The target is a dehydratase from Pseudomonadota, and the binder is a nanobody; residues are numbered sequentially along each chain as shown.

Target sequence: MRFTIPPDHPCLPGHFPGHPVVPGVVVLEQVMTAIASADAVPAPWRLPQVKFLAPLLPGQEAEVRIEGAAPRWRFEVRHADAVLARGEIRSAAA

Starting nanobody sequence: QVQLQESGGGLVQAGGSLRLSCAASGRTSGIKAVAWFRQTPGKEREFVAAILLRWELELYADSVKGRLTISRGNAKNTVSLQMNVLKPDDTAVYYCAAIDFNLRSYKYYWGQGTQVTVSS

The two are predicted to dock like this:
Amino acid sequence: MRFTIPPDHPCLPGHFPGHPVVPGVVVLEQVMTAIASADAVPAPWRLPQVKFLAPLLPGQEAEVRIEGAAPRWRFEVRHADAVLARGEIRSAAA
Amino acid sequence: QVQLQESGGGLVQAGGSLRLSCAASGRTSGIKAVAWFRQTPGKEREFVAAILLRWELELYADSVKGRLTISRGNAKNTVSLQMNVLKPDDTAVYYCAAIDFNLRSYKYYWGQGTQVTVSS
């Protein structure tokens, strides 16, 4: 799955200063959408591990790569050759 | 178009607990995430925790991991932040933020804040 967040004004007071970056929750929503498109799995969901290795900037195309199946998935979010985020998603057992 | 109201702040001794709530009203249908931030005077707002509402997926800052829990509240359109083992360094104004986003844009809506004071 690929996605791009256009260069909109992301934040006002209280956002990450000096860095117009895509919020981690936006990135994670795309990860969850990719997982849920493949399998119909009930909540609750857990995120036992996530690492944000580099920022995703507005206008950069990101690719979500998912491996695994319920109840455990691994994911990477990449831009070009760089891994921007990686982690593990868990669900209730199917 | 979305209004947020924080509650549950107050004065507590170190090691104590507080439960914050964030109630949303107005046009909430596009809101996909709620986050808590905190701010001390003279510093910028610091991310604390977030929840993706559709998935109930929780994300935490390293500084609060294991002590704070974000969850949906019992009341409709509410999110709670359970704060345990509080430290003086947790003293701040806590703000909830509702995040309306899609593949084209994202927008934050901010509450007024609630003061949390942790005495030593």

Every structure and every binding outcome described here is computed by a structure prediction model, not measured.

### Trial 1: Glu56 and Leu57

What happens when two neighbours in CDR2 change together, p.Glu56Ile and p.Leu57Tyr? In the starting nanobody, Glu56 only grazes target Trp45, while Leu57 packs against target Met32, Trp45, Arg46, Leu47 and Ile89.

The predicted effect is strongly negative, and the working design stays as it is. The model finds no reliable placement for the variant, so there are no new contacts to read. Tyrosine is bulkier than leucine and carries a polar hydroxyl, which may suit this largely nonpolar site poorly, but the pair cannot be separated.

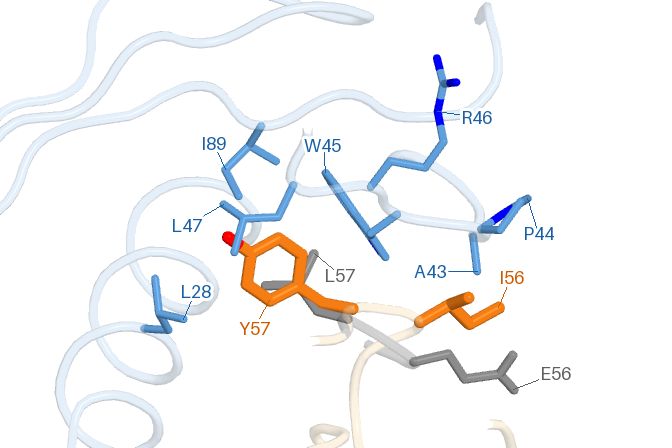
p.Leu57Tyr and p.Glu56Ile laid onto the earlier design's pose, with old side chains gray, new ones orange, and target Leu28, Ala43, Pro44, Trp45, Arg46, Leu47 and Ile89 blue. These views use one predicted model apiece and draw its polar contacts as dashes; the discussion ignores those that don't recur across predictions.

### Trial 2: Leu52 and Tyr106

Can CDR2 give up a little bulk while CDR3 takes on a charge? The swaps are p.Leu52Val and p.Tyr106Glu. Leu52 packs on target Val25, Leu28 and Glu29. Tyr106 packs on target Ile5, Val22 and Pro23, and its side chain hydrogen-bonds to the backbone of target Val21.

The predicted effect is negative, so neither swap is kept. Val52 holds only target Val25, and Glu106 moves to target His9, Pro10 and Cys11. Nearby leucines pick up some contacts, but Trp55 loses target Glu29 and Thr33. Valine's smaller side chain probably contributes by covering less of the target; how much the glutamate matters is unresolved.

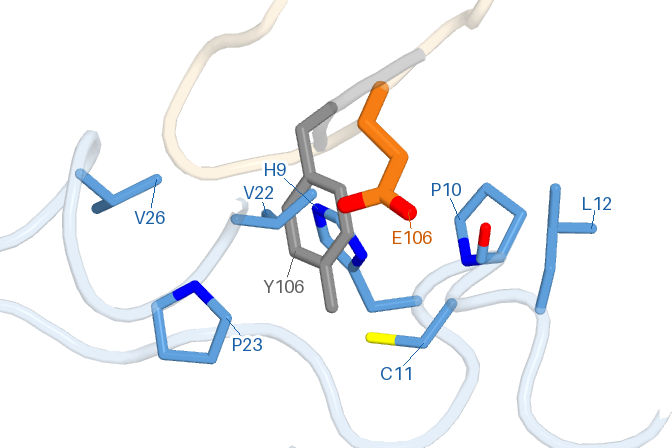
p.Tyr106Glu near target His9, Pro10, Cys11, Leu12, Val22, Pro23 and Val26.

### Trial 3: Leu103

Does a CDR3 leucine at the edge of the contact area need to stay nonpolar? The swap is p.Leu103Lys, made alone. Leu103 lies lightly against target Phe3, Thr4, Ile5, Pro6 and Gln30.

The predicted effect is neutral, and the working design keeps its leucine. Lys103 retains only a faint touch on target Pro6, while framework Trp110 gains target Leu12 and Pro13. The original contacts are slight, so there is perhaps little to lose here.

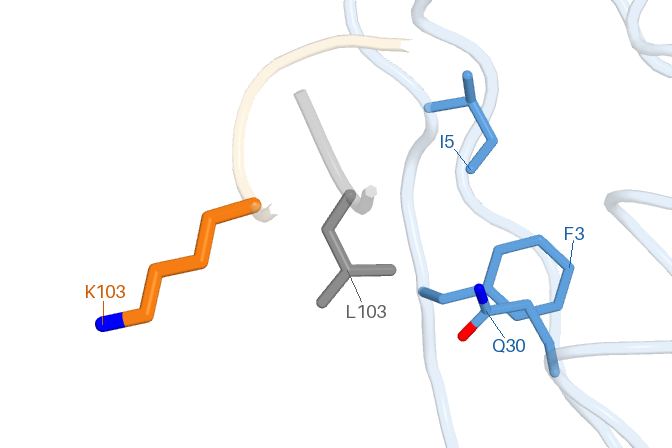
p.Leu103Lys near target Phe3, Ile5 and Gln30.

### Trial 4: Ala50 and Trp55

How much rests on a large aromatic side chain in CDR2? Here p.Trp55Asn is paired with p.Ala50Met. Trp55 packs on target Glu29, Met32, Thr33, Ala36 and Trp45 and hydrogen-bonds to Glu29; Ala50 just brushes target Val25.

A strongly negative predicted effect follows, and both swaps are dropped. The modelled complex is too uncertain to yield contacts for either new residue. Asparagine is much smaller than tryptophan and polar, so it probably cannot replace that broad packing, although the added bulk at position 50 may also play a part.

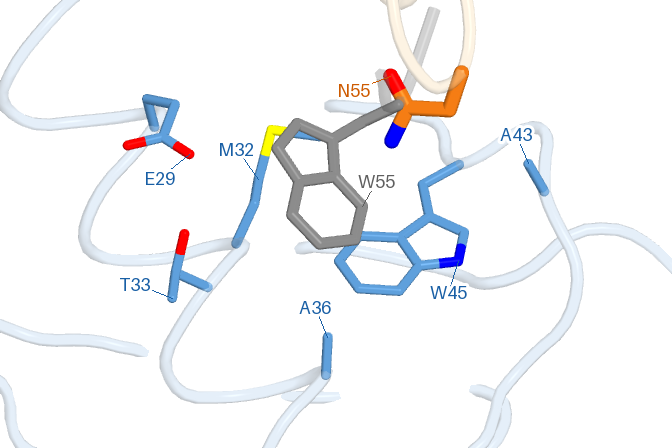
p.Trp55Asn near target Glu29, Met32, Thr33, Ala36, Ala43 and Trp45.

### Trial 5: Glu56 and Tyr108

If two residues that hardly touch the target are given more to hold, does the prediction improve? The swaps are p.Glu56Phe in CDR2 and p.Tyr108Asn in CDR3. Glu56 skims target Trp45, and Tyr108 skims target Pro23.

The predicted effect is neutral, and the working design is unchanged. Yet the contacts do grow: Phe56 packs on target Ala43 and Pro44, Asn108 packs on target Leu12, and the backbones of Asn102 and Ser105 hydrogen-bond to target His9. The contacts do not explain why these gains count for so little.

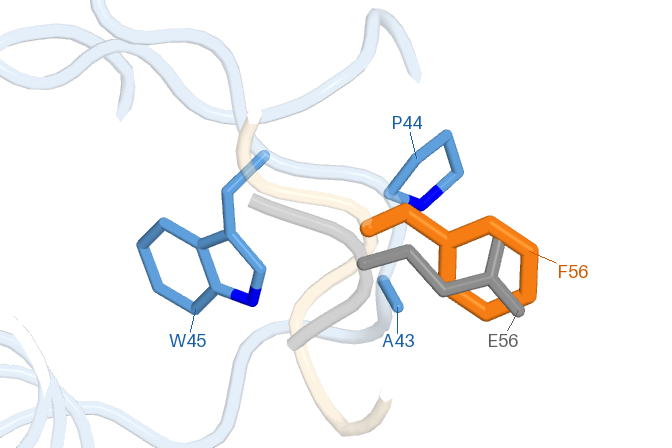
p.Glu56Phe near target Ala43, Pro44 and Trp45.

### Trial 6: Leu59 and Tyr106

What if position 106 becomes nonpolar instead of charged, while CDR2 gains a histidine? The swaps are p.Tyr106Leu and p.Leu59His. Tyr106 still has the contacts described in trial 2, and Leu59 packs on target Phe52.

This time the predicted effect is positive, and both swaps enter the working design. His59 keeps Phe52 and adds target Leu28 and Leu47. Leu106 packs on target His9 and Pro23, and its backbone hydrogen-bonds to His9, as does that of Ser105. Leucine, smaller than tyrosine and without a hydroxyl, may fit position 106 more easily, but the two swaps share the credit.

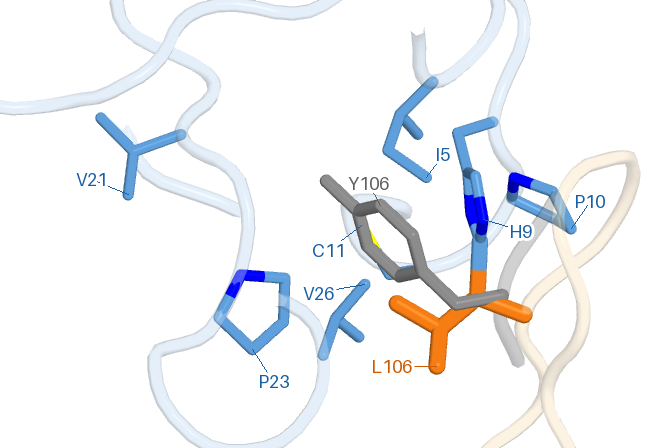
p.Tyr106Leu near target Ile5, His9, Pro10, Cys11, Val21, Pro23 and Val26.

### Trial 7: Leu57 and Tyr108

Would a purely nonpolar aromatic do at position 57? The trial combines p.Leu57Phe with p.Tyr108Lys. Leu57 packs on target Met32, Trp45, Arg46, Leu47 and Ile89; Tyr108 makes slight contact with target Pro23.

The predicted effect is strongly negative, and the working design keeps both original residues. No dependable arrangement emerges, so the new contacts are unknown. Phenylalanine's extra size may be a problem at 57, but the new positive charge at 108 is an equally open suspect.

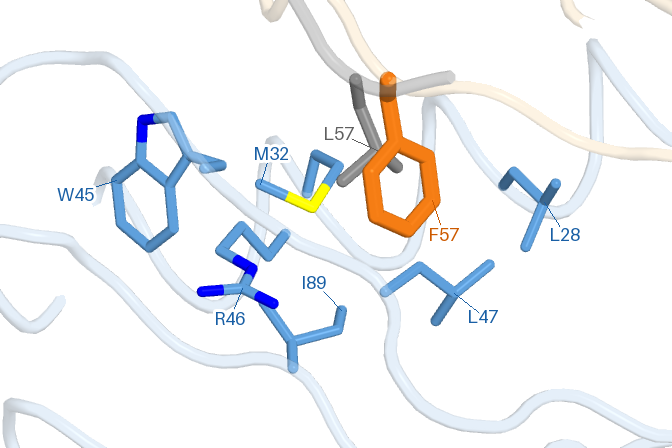
p.Leu57Phe near target Leu28, Met32, Trp45, Arg46, Leu47 and Ile89.

### Trial 8: Leu57 and Phe101

Can proline stand in for leucine at 57 while a hydroxyl is added in CDR3? The swaps are p.Leu57Pro and p.Phe101Tyr. Leu57 has the same five target neighbours as before, and Phe101 packs on target Val25, Val26 and Glu29.

Again the predicted effect is strongly negative; neither swap is carried forward. The model does not settle on a trustworthy complex. Proline restricts the backbone, which may disturb CDR2, but the tyrosine could be involved too.

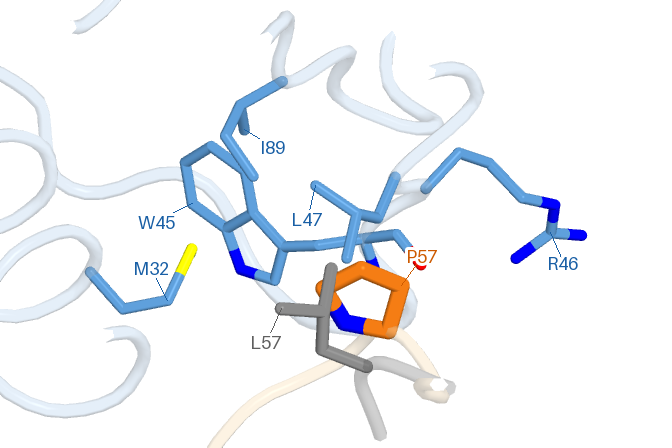
p.Leu57Pro laid onto the earlier design's pose, near target Met32, Trp45, Arg46, Leu47 and Ile89.

### Trial 9: Glu58

Does reversing a charge matter where the side chain hardly meets the target? The swap is p.Glu58Lys, alone in CDR2. Glu58 has only a faint touch on target Leu47.

The predicted effect is neutral, and glutamate stays. Lys58 has the same faint touch. Elsewhere, framework Glu44 gains target Phe16 and Leu103 loses target Phe3. With so little contact at position 58, the charge probably has little to act on.

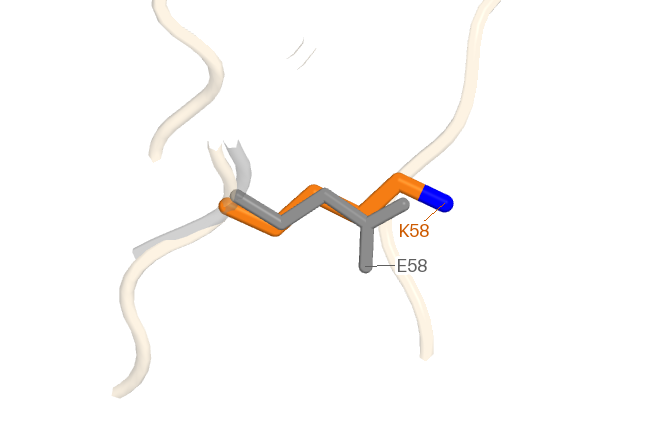
p.Glu58Lys, with no target residue close enough to be drawn.

### Trial 10: Ser105 and Leu106

Is the exact shape of the nonpolar residue at 106 important? The trial makes p.Leu106Ile and p.Ser105Gln. Leu106 packs on target His9 and Pro23, and the backbones of both residues hydrogen-bond to His9.

The outcome is neutral in its predicted effect, so the working design is retained. Gln105 has no lasting target contact. Ile106 keeps Pro23 and gains target Val26, but its contacts with His9 disappear. Isoleucine and leucine are alike in size and polarity, which may be why the prediction hardly moves.

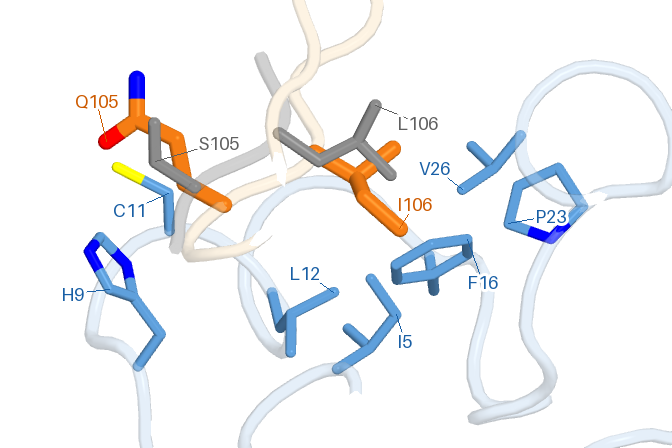
p.Leu106Ile and p.Ser105Gln near target Ile5, His9, Cys11, Leu12, Phe16, Pro23 and Val26.

### Trial 11: Ile99 and Phe101

What does CDR3 lose if two nonpolar residues turn polar? The swaps are p.Ile99Asn and p.Phe101Gln. Ile99 lightly meets target Val25, while Phe101 packs on target Val25, Val26 and Glu29.

The predicted effect is strongly negative, and both swaps are set aside. Neither new residue keeps a stable target contact, and the whole pose shifts. Ala33 loses Val25, and Trp55 loses its hydrogen bond to Glu29 and its packing on Thr33. Polar side chains are probably a poor match for the two target valines, though the swaps are not tested separately.

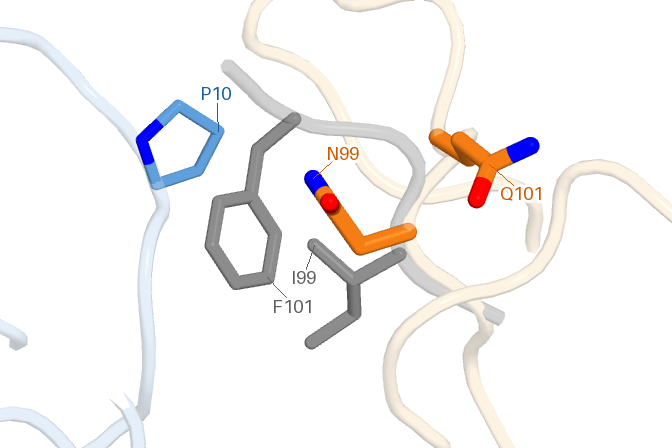
p.Phe101Gln and p.Ile99Asn, with the old binder laid onto the new pose, near target Pro10.

### Trial 12: Leu52

If valine accompanies a loss at position 52, what does a larger side chain do? The swap is p.Leu52Phe, with nothing else changed. Leu52 packs on target Val25, Leu28 and Glu29.

The predicted effect is positive, and Phe52 joins the working design. It keeps all three contacts and adds target Met32. Framework Phe47 gains Val25, Leu103 gains Ile5 and Leu106 gains Val26; in exchange, Ala33 loses Val25, Trp55 its hydrogen bond to Glu29, and His59 its packing on target Phe52. The larger nonpolar surface of phenylalanine likely helps.

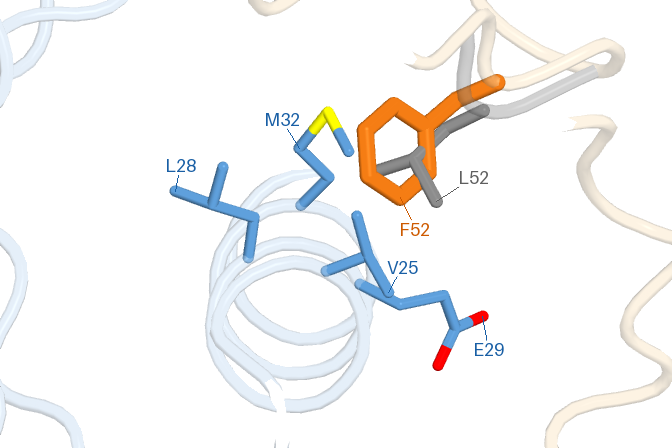
p.Leu52Phe near target Val25, Leu28, Glu29 and Met32.

### Trial 13: Phe52 and Arg104

Does the working design still depend on Phe52 if CDR3 also loses a positive charge? The swaps are p.Phe52Leu and p.Arg104Leu. Phe52 packs on target Val25, Leu28, Glu29 and Met32; Arg104 makes marginal contact with target Pro6 and His9.

The predicted effect is negative, and Phe52 and Arg104 remain. Leu52 gives up Met32, and the side effects of trial 12 reverse. Leu104 touches the same residues as lightly as arginine did. The smaller side chain at 52 is a likely contributor, in keeping with trial 12, but a role for Arg104 is not excluded.

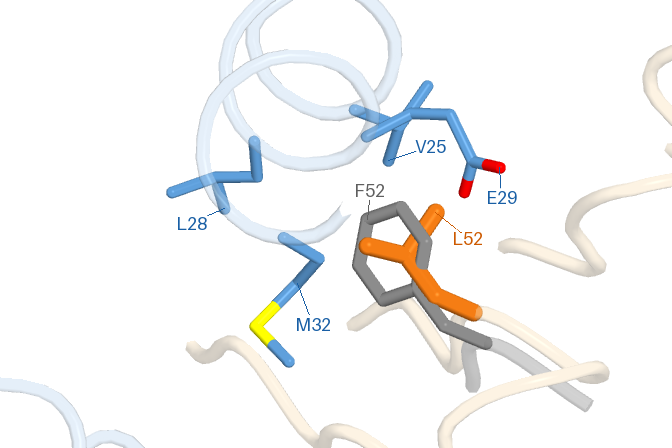
p.Phe52Leu near target Val25, Leu28, Glu29 and Met32.

### Trial 14: Arg54 and Trp55

Is any aromatic enough at position 55? The trial joins p.Trp55Phe to p.Arg54Lys. Trp55 packs on target Glu29, Met32, Thr33, Ala36 and Trp45, with a backbone-to-backbone hydrogen bond to Trp45. Arg54 barely reaches target Ala36 and Ala43.

The predicted effect is negative, and the working design keeps its tryptophan and arginine. Phe55 preserves Ala36, Trp45 and the backbone hydrogen bond, but loses Glu29, Met32 and Thr33. Lys54 retains only Ala43, faintly. Phenylalanine's smaller ring system probably covers too little, with a possible share for position 54.

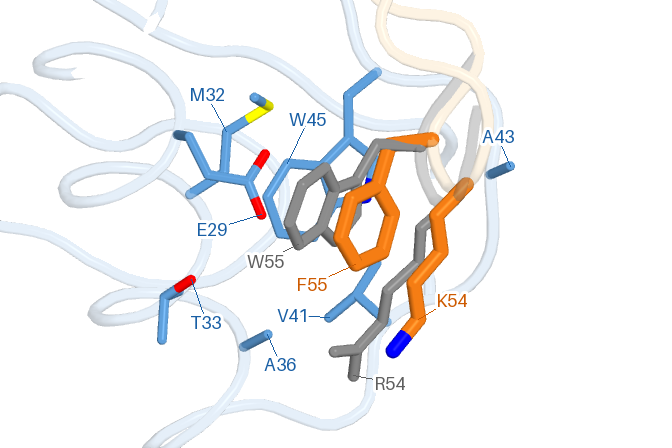
p.Trp55Phe and p.Arg54Lys near target Glu29, Met32, Thr33, Ala36, Val41, Ala43 and Trp45.

### Trial 15: Ser105 and Tyr108

What changes when Tyr108 sheds its hydroxyl? The swaps are p.Tyr108Phe and p.Ser105Asn, both in CDR3. Tyr108 packs on target Leu12, and Ser105 has a marginal contact with target His9.

The predicted effect is positive, and both swaps are carried forward. Phe108 leaves Leu12 and packs on target Pro13, Pro23, Val25 and Val26, while Asn105 touches His9 no more than serine did. A fully nonpolar ring plausibly suits these prolines and valines, though asparagine's share is untested.

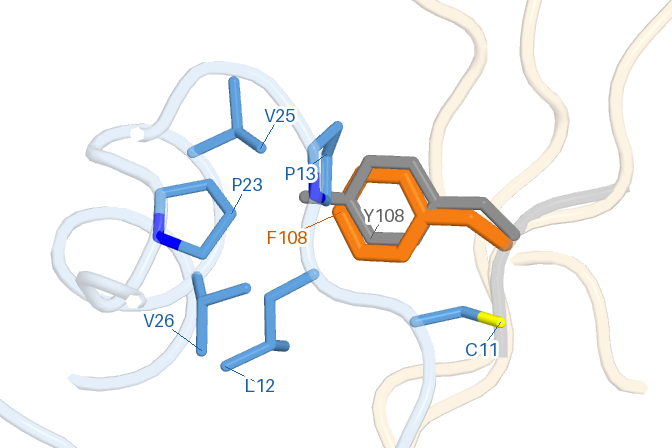
p.Tyr108Phe near target Cys11, Leu12, Pro13, Pro23, Val25 and Val26.

### Trial 16: Trp55 and Leu57

Can CDR2 manage with less side chain at both 55 and 57? The swaps are p.Trp55Gly and p.Leu57Val. Trp55 packs on target Glu29, Met32, Thr33 and Trp45, with its backbone hydrogen bond to Trp45; Leu57 packs on target Met32, Trp45, Arg46 and Leu47.

The predicted effect is strongly negative, and neither swap is accepted. Gly55 keeps only the backbone hydrogen bond. Val57 loses just Arg46. Arg54 moves onto Met32 and Ala36, but Glu56 loses Pro44 and Leu106 loses Ile5. Glycine has no side chain to replace tryptophan's packing, which is probably a large part of the loss.

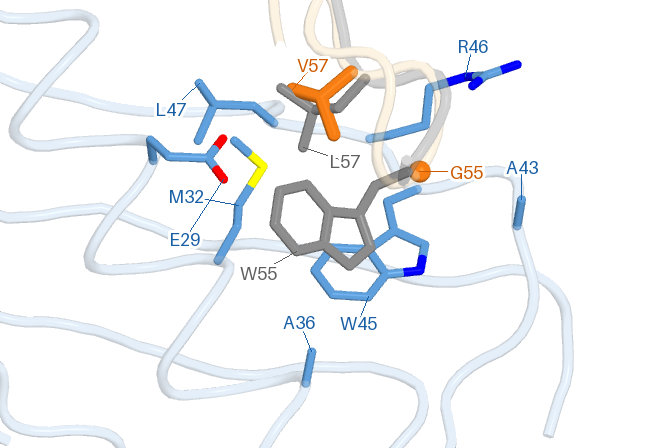
p.Trp55Gly and p.Leu57Val near target Glu29, Met32, Ala36, Ala43, Trp45, Arg46 and Leu47.

The best design overall is therefore the one standing after trial 15. It carries p.Leu52Phe, p.Leu59His, p.Ser105Asn, p.Tyr106Leu and p.Tyr108Phe, and its predicted gain over the starting nanobody is large.

Best design sequence: QVQLQESGGGLVQAGGSLRLSCAASGRTSGIKAVAWFRQTPGKEREFVAAIFLRWELEHYADSVKGRLTISRGNAKNTVSLQMNVLKPDDTAVYYCAAIDFNLRNLKFYWGQGTQVTVSS

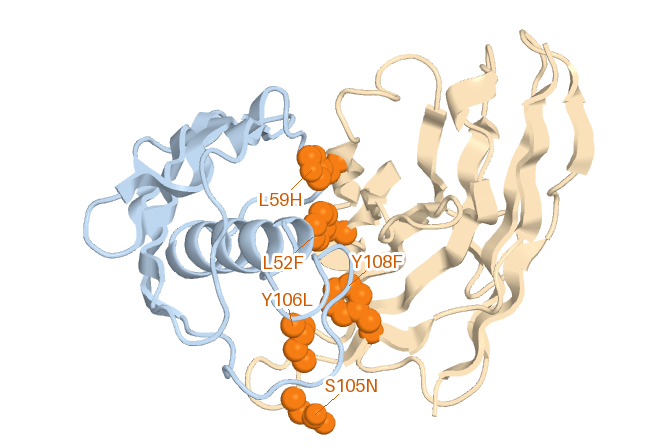
The whole final complex, with the target pale blue, the binder pale orange, and side chains that differ from the start shown as orange spheres.

### What this target wants from a binder

The predictions favor a broad nonpolar surface laid across the target's helix from Val25 to Ala36 and its neighbouring loops. In CDR2, position 52 favors a large nonpolar side chain: phenylalanine alone improves on leucine. Position 55 favors tryptophan, since asparagine, phenylalanine and glycine all accompany losses, though always with a second swap. Leucine is the safest choice at 57, where tyrosine, phenylalanine, proline and valine all appear in strongly negative trials, again never alone.

In CDR3, Phe101 is best left in place, as both trials that change it fare badly in company. Position 106 favors a medium-sized nonpolar residue, with leucine and isoleucine predicted about equal. Position 108 appears to favor phenylalanine against target Pro13, Pro23, Val25 and Val26. His59 belongs to a favorable pair, but its own value is unproven.

What is best avoided is polarity or lost bulk where the binder meets the helix, and charge at 106 or 108, with the caution that those charges were tried only alongside other swaps. Positions 58 and 103 tolerate lysine in the predictions, so they offer freedom more than gain. New contacts alone are no guarantee either: Phe56 and Asn108 add several, and the prediction does not move.